# Fitting a minibinder to an acidic acetyltransferase surface

A surface rich in aspartate and glutamate poses an awkward problem. Its carboxylates are comfortable in water, so a binder that covers them must offer polar partners in return, while also fitting the greasy groups nearby. The site here, on a RimJ/RimL family protein N-acetyltransferase from the Terrabacteria group, mixed such acids with aromatic rings and an accessible strand edge.

All structures and binding effects below were computed and would need confirming by experiment.

Target sequence: MNEQRKIRIRQNNLTIRSAEVTDAEQLTTWWNDGTVMEHAGFPNGLNQSLEETIEQIKSNERRLSQICIIEVSSIPMGEMSYSIGNRYAEIGIKICDVSYQNQGLGKKFIELLIDFLFTNEVLNYAVPIDKIVLDTNLKNERARHVYEEIGFMKVRVNEDAWEDQLGQMQSSVDYEMTRERYGLCRKEW

Starting 65-residue minibinder: MRKVVIVRLKNGSVFRYRIDRKFLERLVRQVQRLYRAGLILSLSTNDPNARVYEEDGIVKLEIFD

This is the structural model for those sequences.
Amino acid sequence: MNEQRKIRIRQNNLTIRSAEVTDAEQLTTWWNDGTVMEHAGFPNGLNQSLEETIEQIKSNERRLSQICIIEVSSIPMGEMSYSIGNRYAEIGIKICDVSYQNQGLGKKFIELLIDFLFTNEVLNYAVPIDKIVLDTNLKNERARHVYEEIGFMKVRVNEDAWEDQLGQMQSSVDYEMTRERYGLCRKEW
Amino acid sequence: MRKVVIVRLKNGSVFRYRIDRKFLERLVRQVQRLYRAGLILSLSTNDPNARVYEEDGIVKLEIFD
């Protein structure tokens, strides 16, 4: 069941890999950066210690869900994650290095992760993943465009649903891609 | 008075999620994400007809008639 928990997925010069403790300084820097974290509700960052980040990364050893580093030509430039639920996976992505933003990389990484999630034997062993879900801030227009271009279906808009770290009202959009939809959309990637 | 789930984080942040039957799934999923990341110090609600808690790693929100 849990024999292949950590991952390393490579296509051309793109890599998605499970984070290791040696990534903790980089992740702490990114997660404490408010510009990286603003759409997650932390416009001032997490204010998290290196030790707390190390503990989060070590959880990759105990679960199917993974915190991952994304790389271009072996250079870390962001993070992805996926969480395994009952017949679904939830994903997230942040391109943390601004010099890599707005280049179509998010779309490529998301497509690569979707392929992995729907086809990996370990993740689909006892109970297949029927859909992939995510959400993003309503204000994050670029991310919304990318998800829709990939073929995600908008499920719900959650207007004024929560207050963030600064007490500001936030709205979000829920997206999903079923396994059936993936089969149709994959032909266009 | 707006009914909310109040999430106090270990870093001192306070998030308030509006209790609305249209977004309960979103509320629970977002709080679950924070819980899974180890960020939550405490969960509470100002709604006398609601109960929010964690049981065996699963965040639950119950709303009573």

In the starting model, the binder's second strand paired with the backbone of target A161 and E163, while its first helix presented arginines to target E90, D135 and D174. A script made each mutant by swapping binder residues in the baseline, the best design up to that point.

## 1. E25G and Q30F

Predicted binding after E25G and Q30F was far weaker, so the baseline stood. On the helix, binder E25 had formed a salt bridge with target R156, and binder Q30 had rested against target W162. The mutant could not be placed reliably. Glycine removes the charge and tends to loosen helices, while phenylalanine may have crowded the tryptophan.

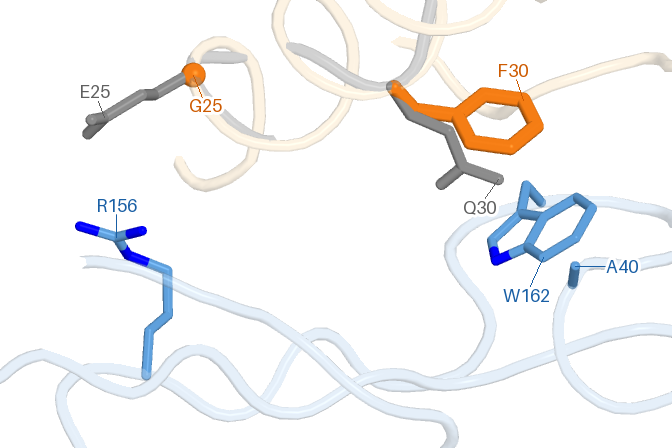
Q30F and E25G laid onto the earlier pose near target A40, R156 and W162, with old side chains gray, new ones orange and target residues blue. Throughout, dashed lines are the polar contacts of just the one model drawn; the text follows the consensus of the predictions, so the two can differ.

## 2. F15Y, R16K and R18Q

Our model estimated that F15Y, R16K and R18Q greatly diminished binding. All lay on the pairing strand, where binder F15 had nestled among target G41, F42, W162, D164 and Q165. Binder R16 had made a salt bridge to target E163, and binder R18 had hydrogen-bonded to the target backbone from E159 to A161. With no dependable pose, the blame could not be divided.

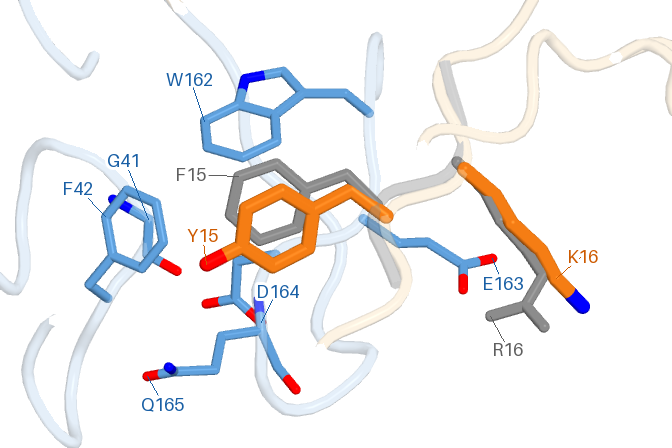
F15Y and R16K laid onto the earlier pose, with target F42, W162, E163 and Q165.

## 3. Y17A, R29M and L39Y

Against the baseline, Y17A, R29M and L39Y gave much weaker predicted binding. Binder Y17 had leaned on target W162, binder R29 had formed salt bridges with target E90, D135 and D174, and L39 in a binder loop had only grazed the surface. No clear pose emerged. Losing a ring and a well-partnered charge were both plausible costs.

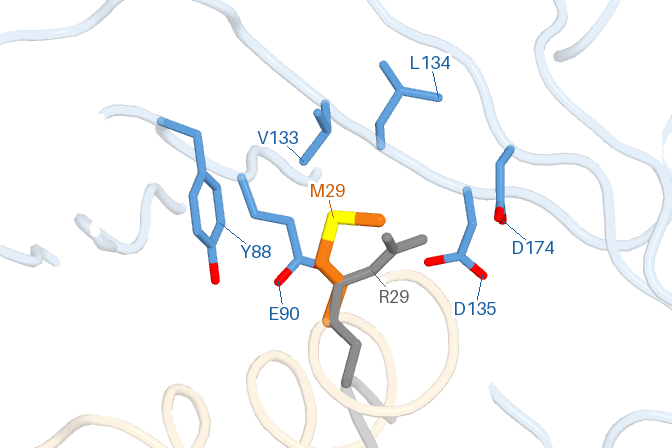
R29M with target E90, V133, D135 and D174.

## 4. R16N, R18K and F23I

Computed binding after R16N, R18K and F23I was far weaker, and the pose was uncertain. Asparagine could not reproduce binder R16's salt bridge to target E163. Isoleucine may also have fitted poorly where binder F23 had lain against target N158 and A161. The lysine kept its position's charge, but its own effect was not separable.

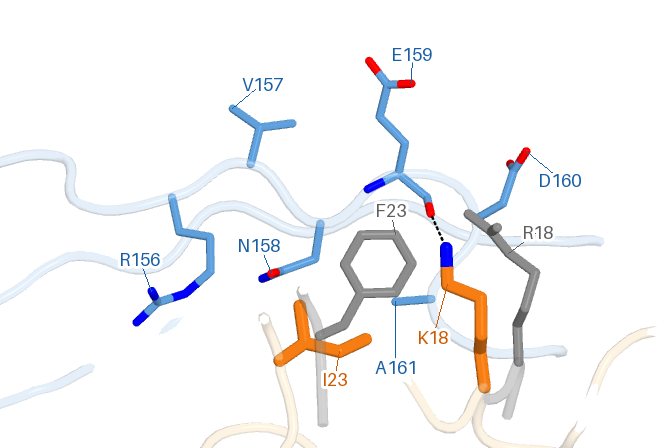
R18K and F23I beside target residues R156 through A161.

## 5. F15Y and R18N

The model estimated that F15Y and R18N sharply diminished binding. It found no convincing placement. Tyrosine added a hydroxyl to a ring packed near target F42 and W162, while asparagine may have been too short for the arginine's bonds to the backbone of target E159 and D160. As in mutant 2, the tyrosine came with a loss of charge at binder position 18, leaving both suspect.

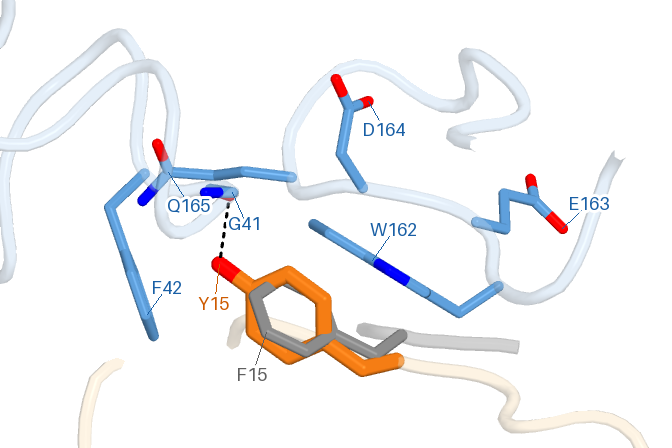
F15Y among target G41, F42, W162, D164 and Q165.

## 6. R16Y, R29Y and R36S

Compared with the baseline, still the starting design, R16Y, R29Y and R36S were predicted to bind far more weakly. Each binder arginine had met a target carboxylate: the first E163, the second E90, D135 and D174, and the third E90. The mutant had no trustworthy pose, perhaps because so much complementary charge vanished at once.

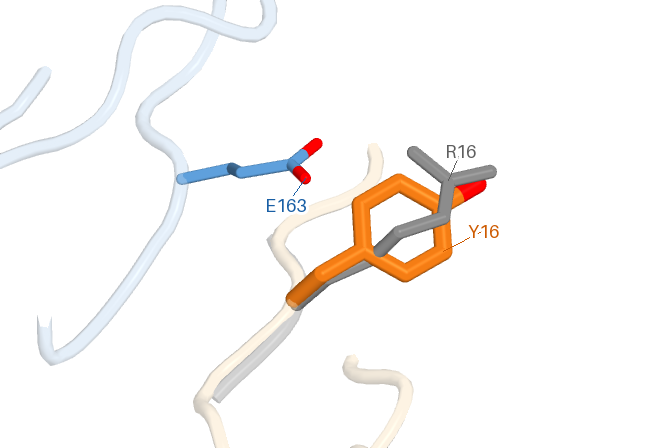
R16Y laid onto the earlier pose beside target E163.

## 7. F15L and F23Y

Predicted binding after F15L and F23Y was stronger, and this mutant became the baseline. On the strand, leucine kept contact with target F42, D164 and Q165 but gave up G41 and W162. On the helix, tyrosine stayed against target N158 but no longer A161. Both swaps preserved a nonpolar surface, though the thinner contacts did not explain the gain.

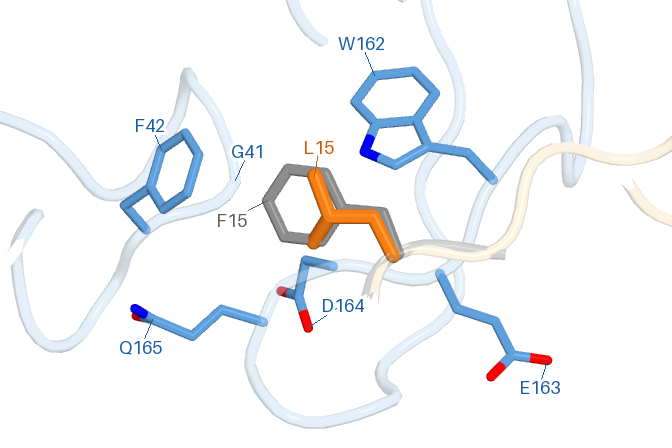
F15L among target G41, F42, W162, D164 and Q165.

## 8. R18K and R26N

By the model's estimate, R18K and R26N greatly diminished binding. Binder R18 had bonded to the backbone of target E159, D160 and A161, and binder R26 had lain against target N158. Both replacements were shorter, and asparagine also dropped a charge, but without a reliable pose the cause stayed unclear.

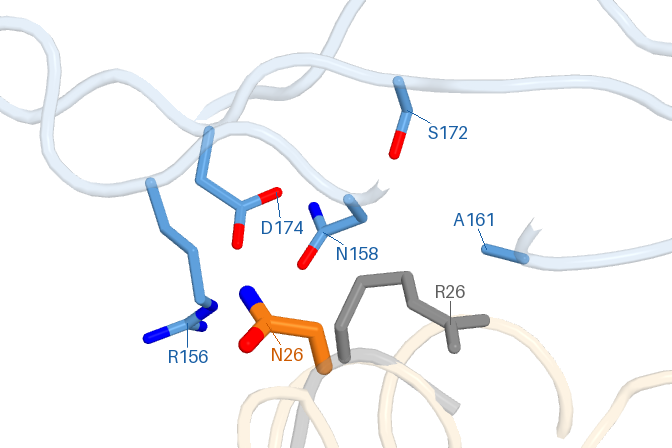
R26N laid onto the earlier pose near target N158, S172 and D174.

## 9. L15E and R33H

Set against the baseline, L15E and R33H gave far weaker computed binding. The pose was unresolved, but the chemistry looked unfavorable at both positions. Glutamate put an acid where leucine had touched target F42 and D164. Histidine, short and mostly neutral, was a poor substitute for binder R33 in its salt bridges with target E90 and D135.

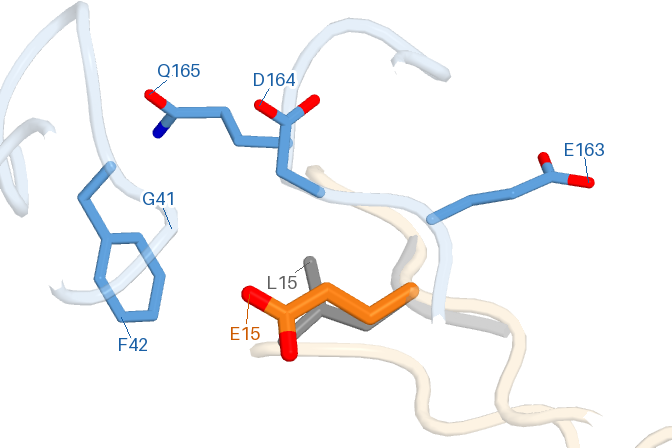
L15E laid onto the earlier pose near target F42, D164 and Q165.

## 10. K22A, R26N and L34H

Modelled binding after K22A, R26N and L34H was much weaker. These helix swaps came with a different pose: binder position 26 left target N158 for W31, L46, Q48 and Q56, and binder A22 brushed target S81. Binder L34 had rested on target F42, whereas histidine found no lasting partner. Losing that greasy contact may have let the binder shift.

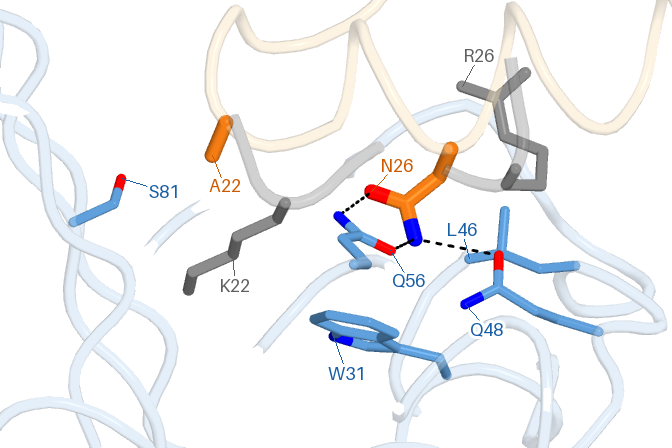
R26N and K22A, with the old binder laid onto the new pose, near target W31, L46, Q48, Q56 and S81.

## 11. R18K and K22A

Our model estimated that R18K and K22A boosted binding, and both were carried forward. Lysine retained the backbone pairing with target A161 and the bond to target E159, losing the one to D160. Alanine removed a side chain that had only skimmed target R156.

Elsewhere, binder R2, Y23 and Q30 gained hydrogen bonds to target D160, D174 and D135, respectively, while binder R36 lost its bond to target S83. The benefit may therefore have been indirect. Both swaps had appeared in losing mutants, a reminder that a group's result does not judge each member.

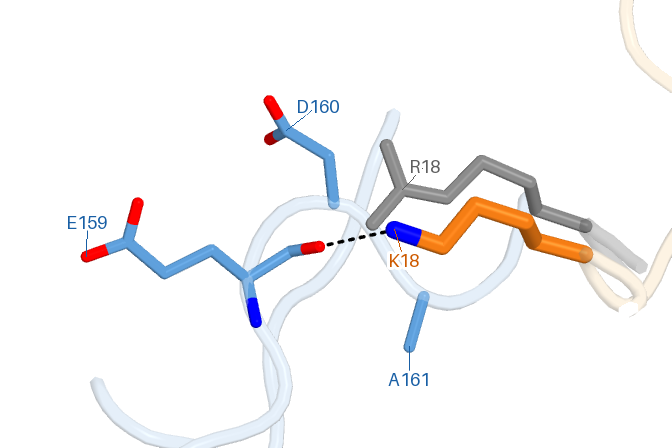
R18K beside target E159, D160 and A161.

## 12. L24A, R26N and I58E

Relative to the baseline, L24A, R26N and I58E gave stronger predicted binding, making this the new baseline. Where arginine had simply touched target N158, binder N26 also hydrogen-bonded to target S172 and D174, a job well suited to a compact amide. Binder Y23 traded its bond to target D174 for one to the backbone of target E159, and the backbone of binder A22 bonded to target R156.

Binder positions 24 and 58 had no persistent target contact, though they may have contributed through the fold. Context evidently mattered, since this design contained the very pair that fared badly in mutant 8.

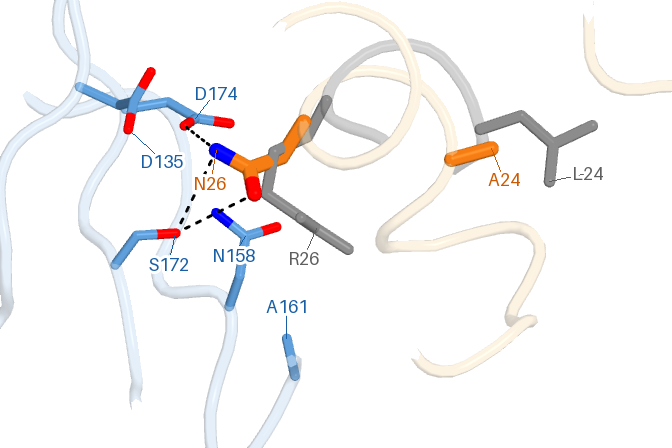
R26N and L24A with target D135, N158, S172 and D174.

## 13. K18F and E25D

Predicted binding after K18F and E25D was about the same, so neither was kept. Phenylalanine maintained the backbone pairing with target A161 and spread onto target W162, E163 and M169. The shorter aspartate lost the salt bridge to target R156, and binder R2 lost its bridge to target E163. Gains and losses may have cancelled.

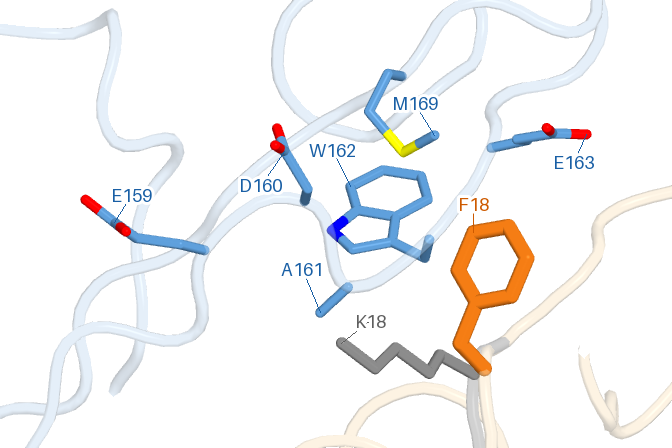
K18F with target A161, W162, E163 and M169.

## 14. S13H and L39W

The model estimated that S13H and L39W severely diminished binding. Histidine kept serine's hydrogen bond to target Q165 and added contact with target F42. Tryptophan stayed on target L46 and bonded to target Q48 and Q56. However, binder L15, R33 and L34 lost their packing against target Q165, E90 and F42, respectively. The bulkier residues may have made their contacts at the expense of the wider fit.

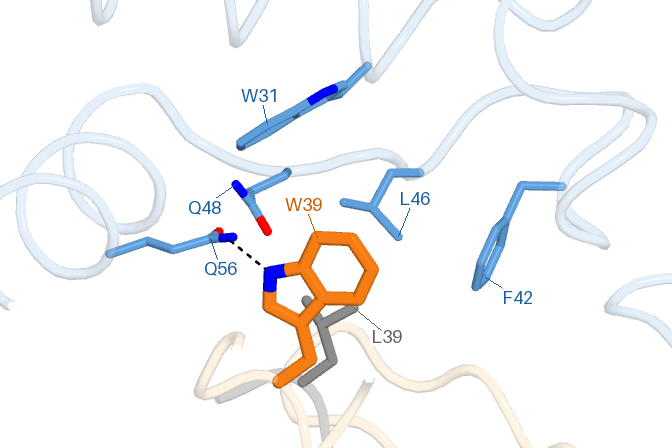
L39W with target W31, F42, L46, Q48 and Q56.

## 15. S13D, Y23F and N26S

S13D, Y23F and N26S were roughly equivalent to the baseline in computed binding, and were not adopted. Aspartate still bonded to target Q165, phenylalanine still lay against target N158 and A161, and serine still bonded to target D174. Their predecessors' bonds to target E159 and S172 disappeared, possibly offset by new bonds from binder R2 and K18 to the target backbone.

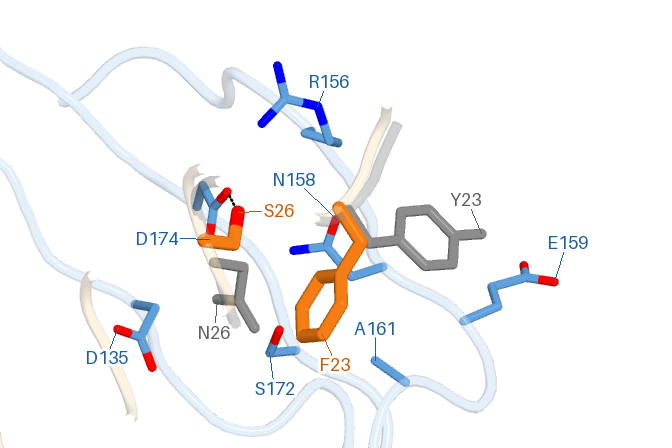
Y23F and N26S with target N158, E159, A161, S172 and D174.

## 16. L15F, Y17F and Q30R

Predicted binding after L15F, Y17F and Q30R was far weaker, leaving the baseline unchanged. Binder F15 regained target G41 and W162, binder F17 stayed on that tryptophan, and binder R30 added a salt bridge to target D135. Meanwhile, binder N26, R33 and L39 lost a bond to target S172 and packing on target E90 and L46, respectively. These mixed changes did not readily explain so large a drop.

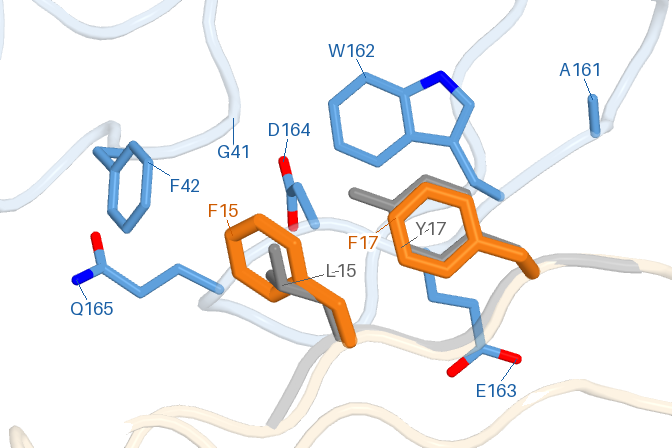
L15F and Y17F with target G41, F42, W162, D164 and Q165.

## The overall best design

Mutant 12 finished on top, with a confidently modelled interface and far stronger predicted binding than the start. It carried F15L, R18K, K22A, F23Y, L24A, R26N and I58E.

Final sequence: MRKVVIVRLKNGSVLRYKIDRAYAENLVRQVQRLYRAGLILSLSTNDPNARVYEEDGEVKLEIFD

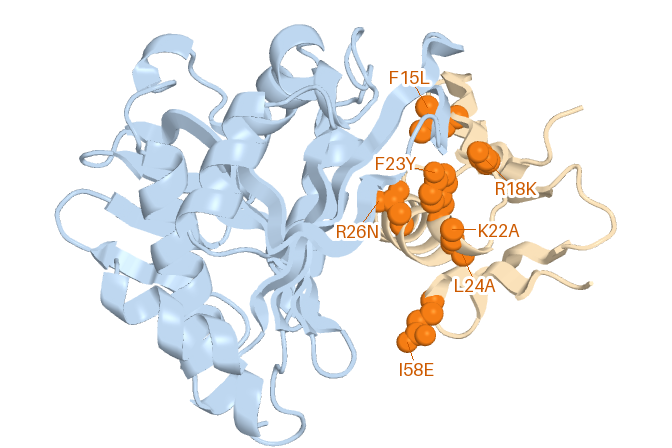
The final complex, with the target pale blue, the binder pale orange and side chains that differ from the start as orange spheres.

## What this target wants

The predictions favored a strand paired through binder positions 16 and 18 to the backbone of target E163 and A161. Position 16 stayed arginine, while position 18 accommodated arginine, lysine or phenylalanine. Alongside them, the best design had leucine at 15, tyrosine at 17 against target W162, and a small hydrogen-bonding residue at 13 for target Q165.

On the binder helix, they favored an aromatic ring at 23 against target N158 and, in the final background, a small polar residue at 26 facing target D174. Binder arginines at 29, 33 and 36 covered the region around target E90, D135 and S83, and binder leucines at 34 and 39 met target F42 and L46.

The models argued against stripping those arginines, putting glutamate or tyrosine at binder position 15, replacing binder Q30 with something larger, or enlarging positions 13 and 39 together. Every swap was tested in company, so these are inferences about combinations, and extra contacts alone did not ensure better predicted binding.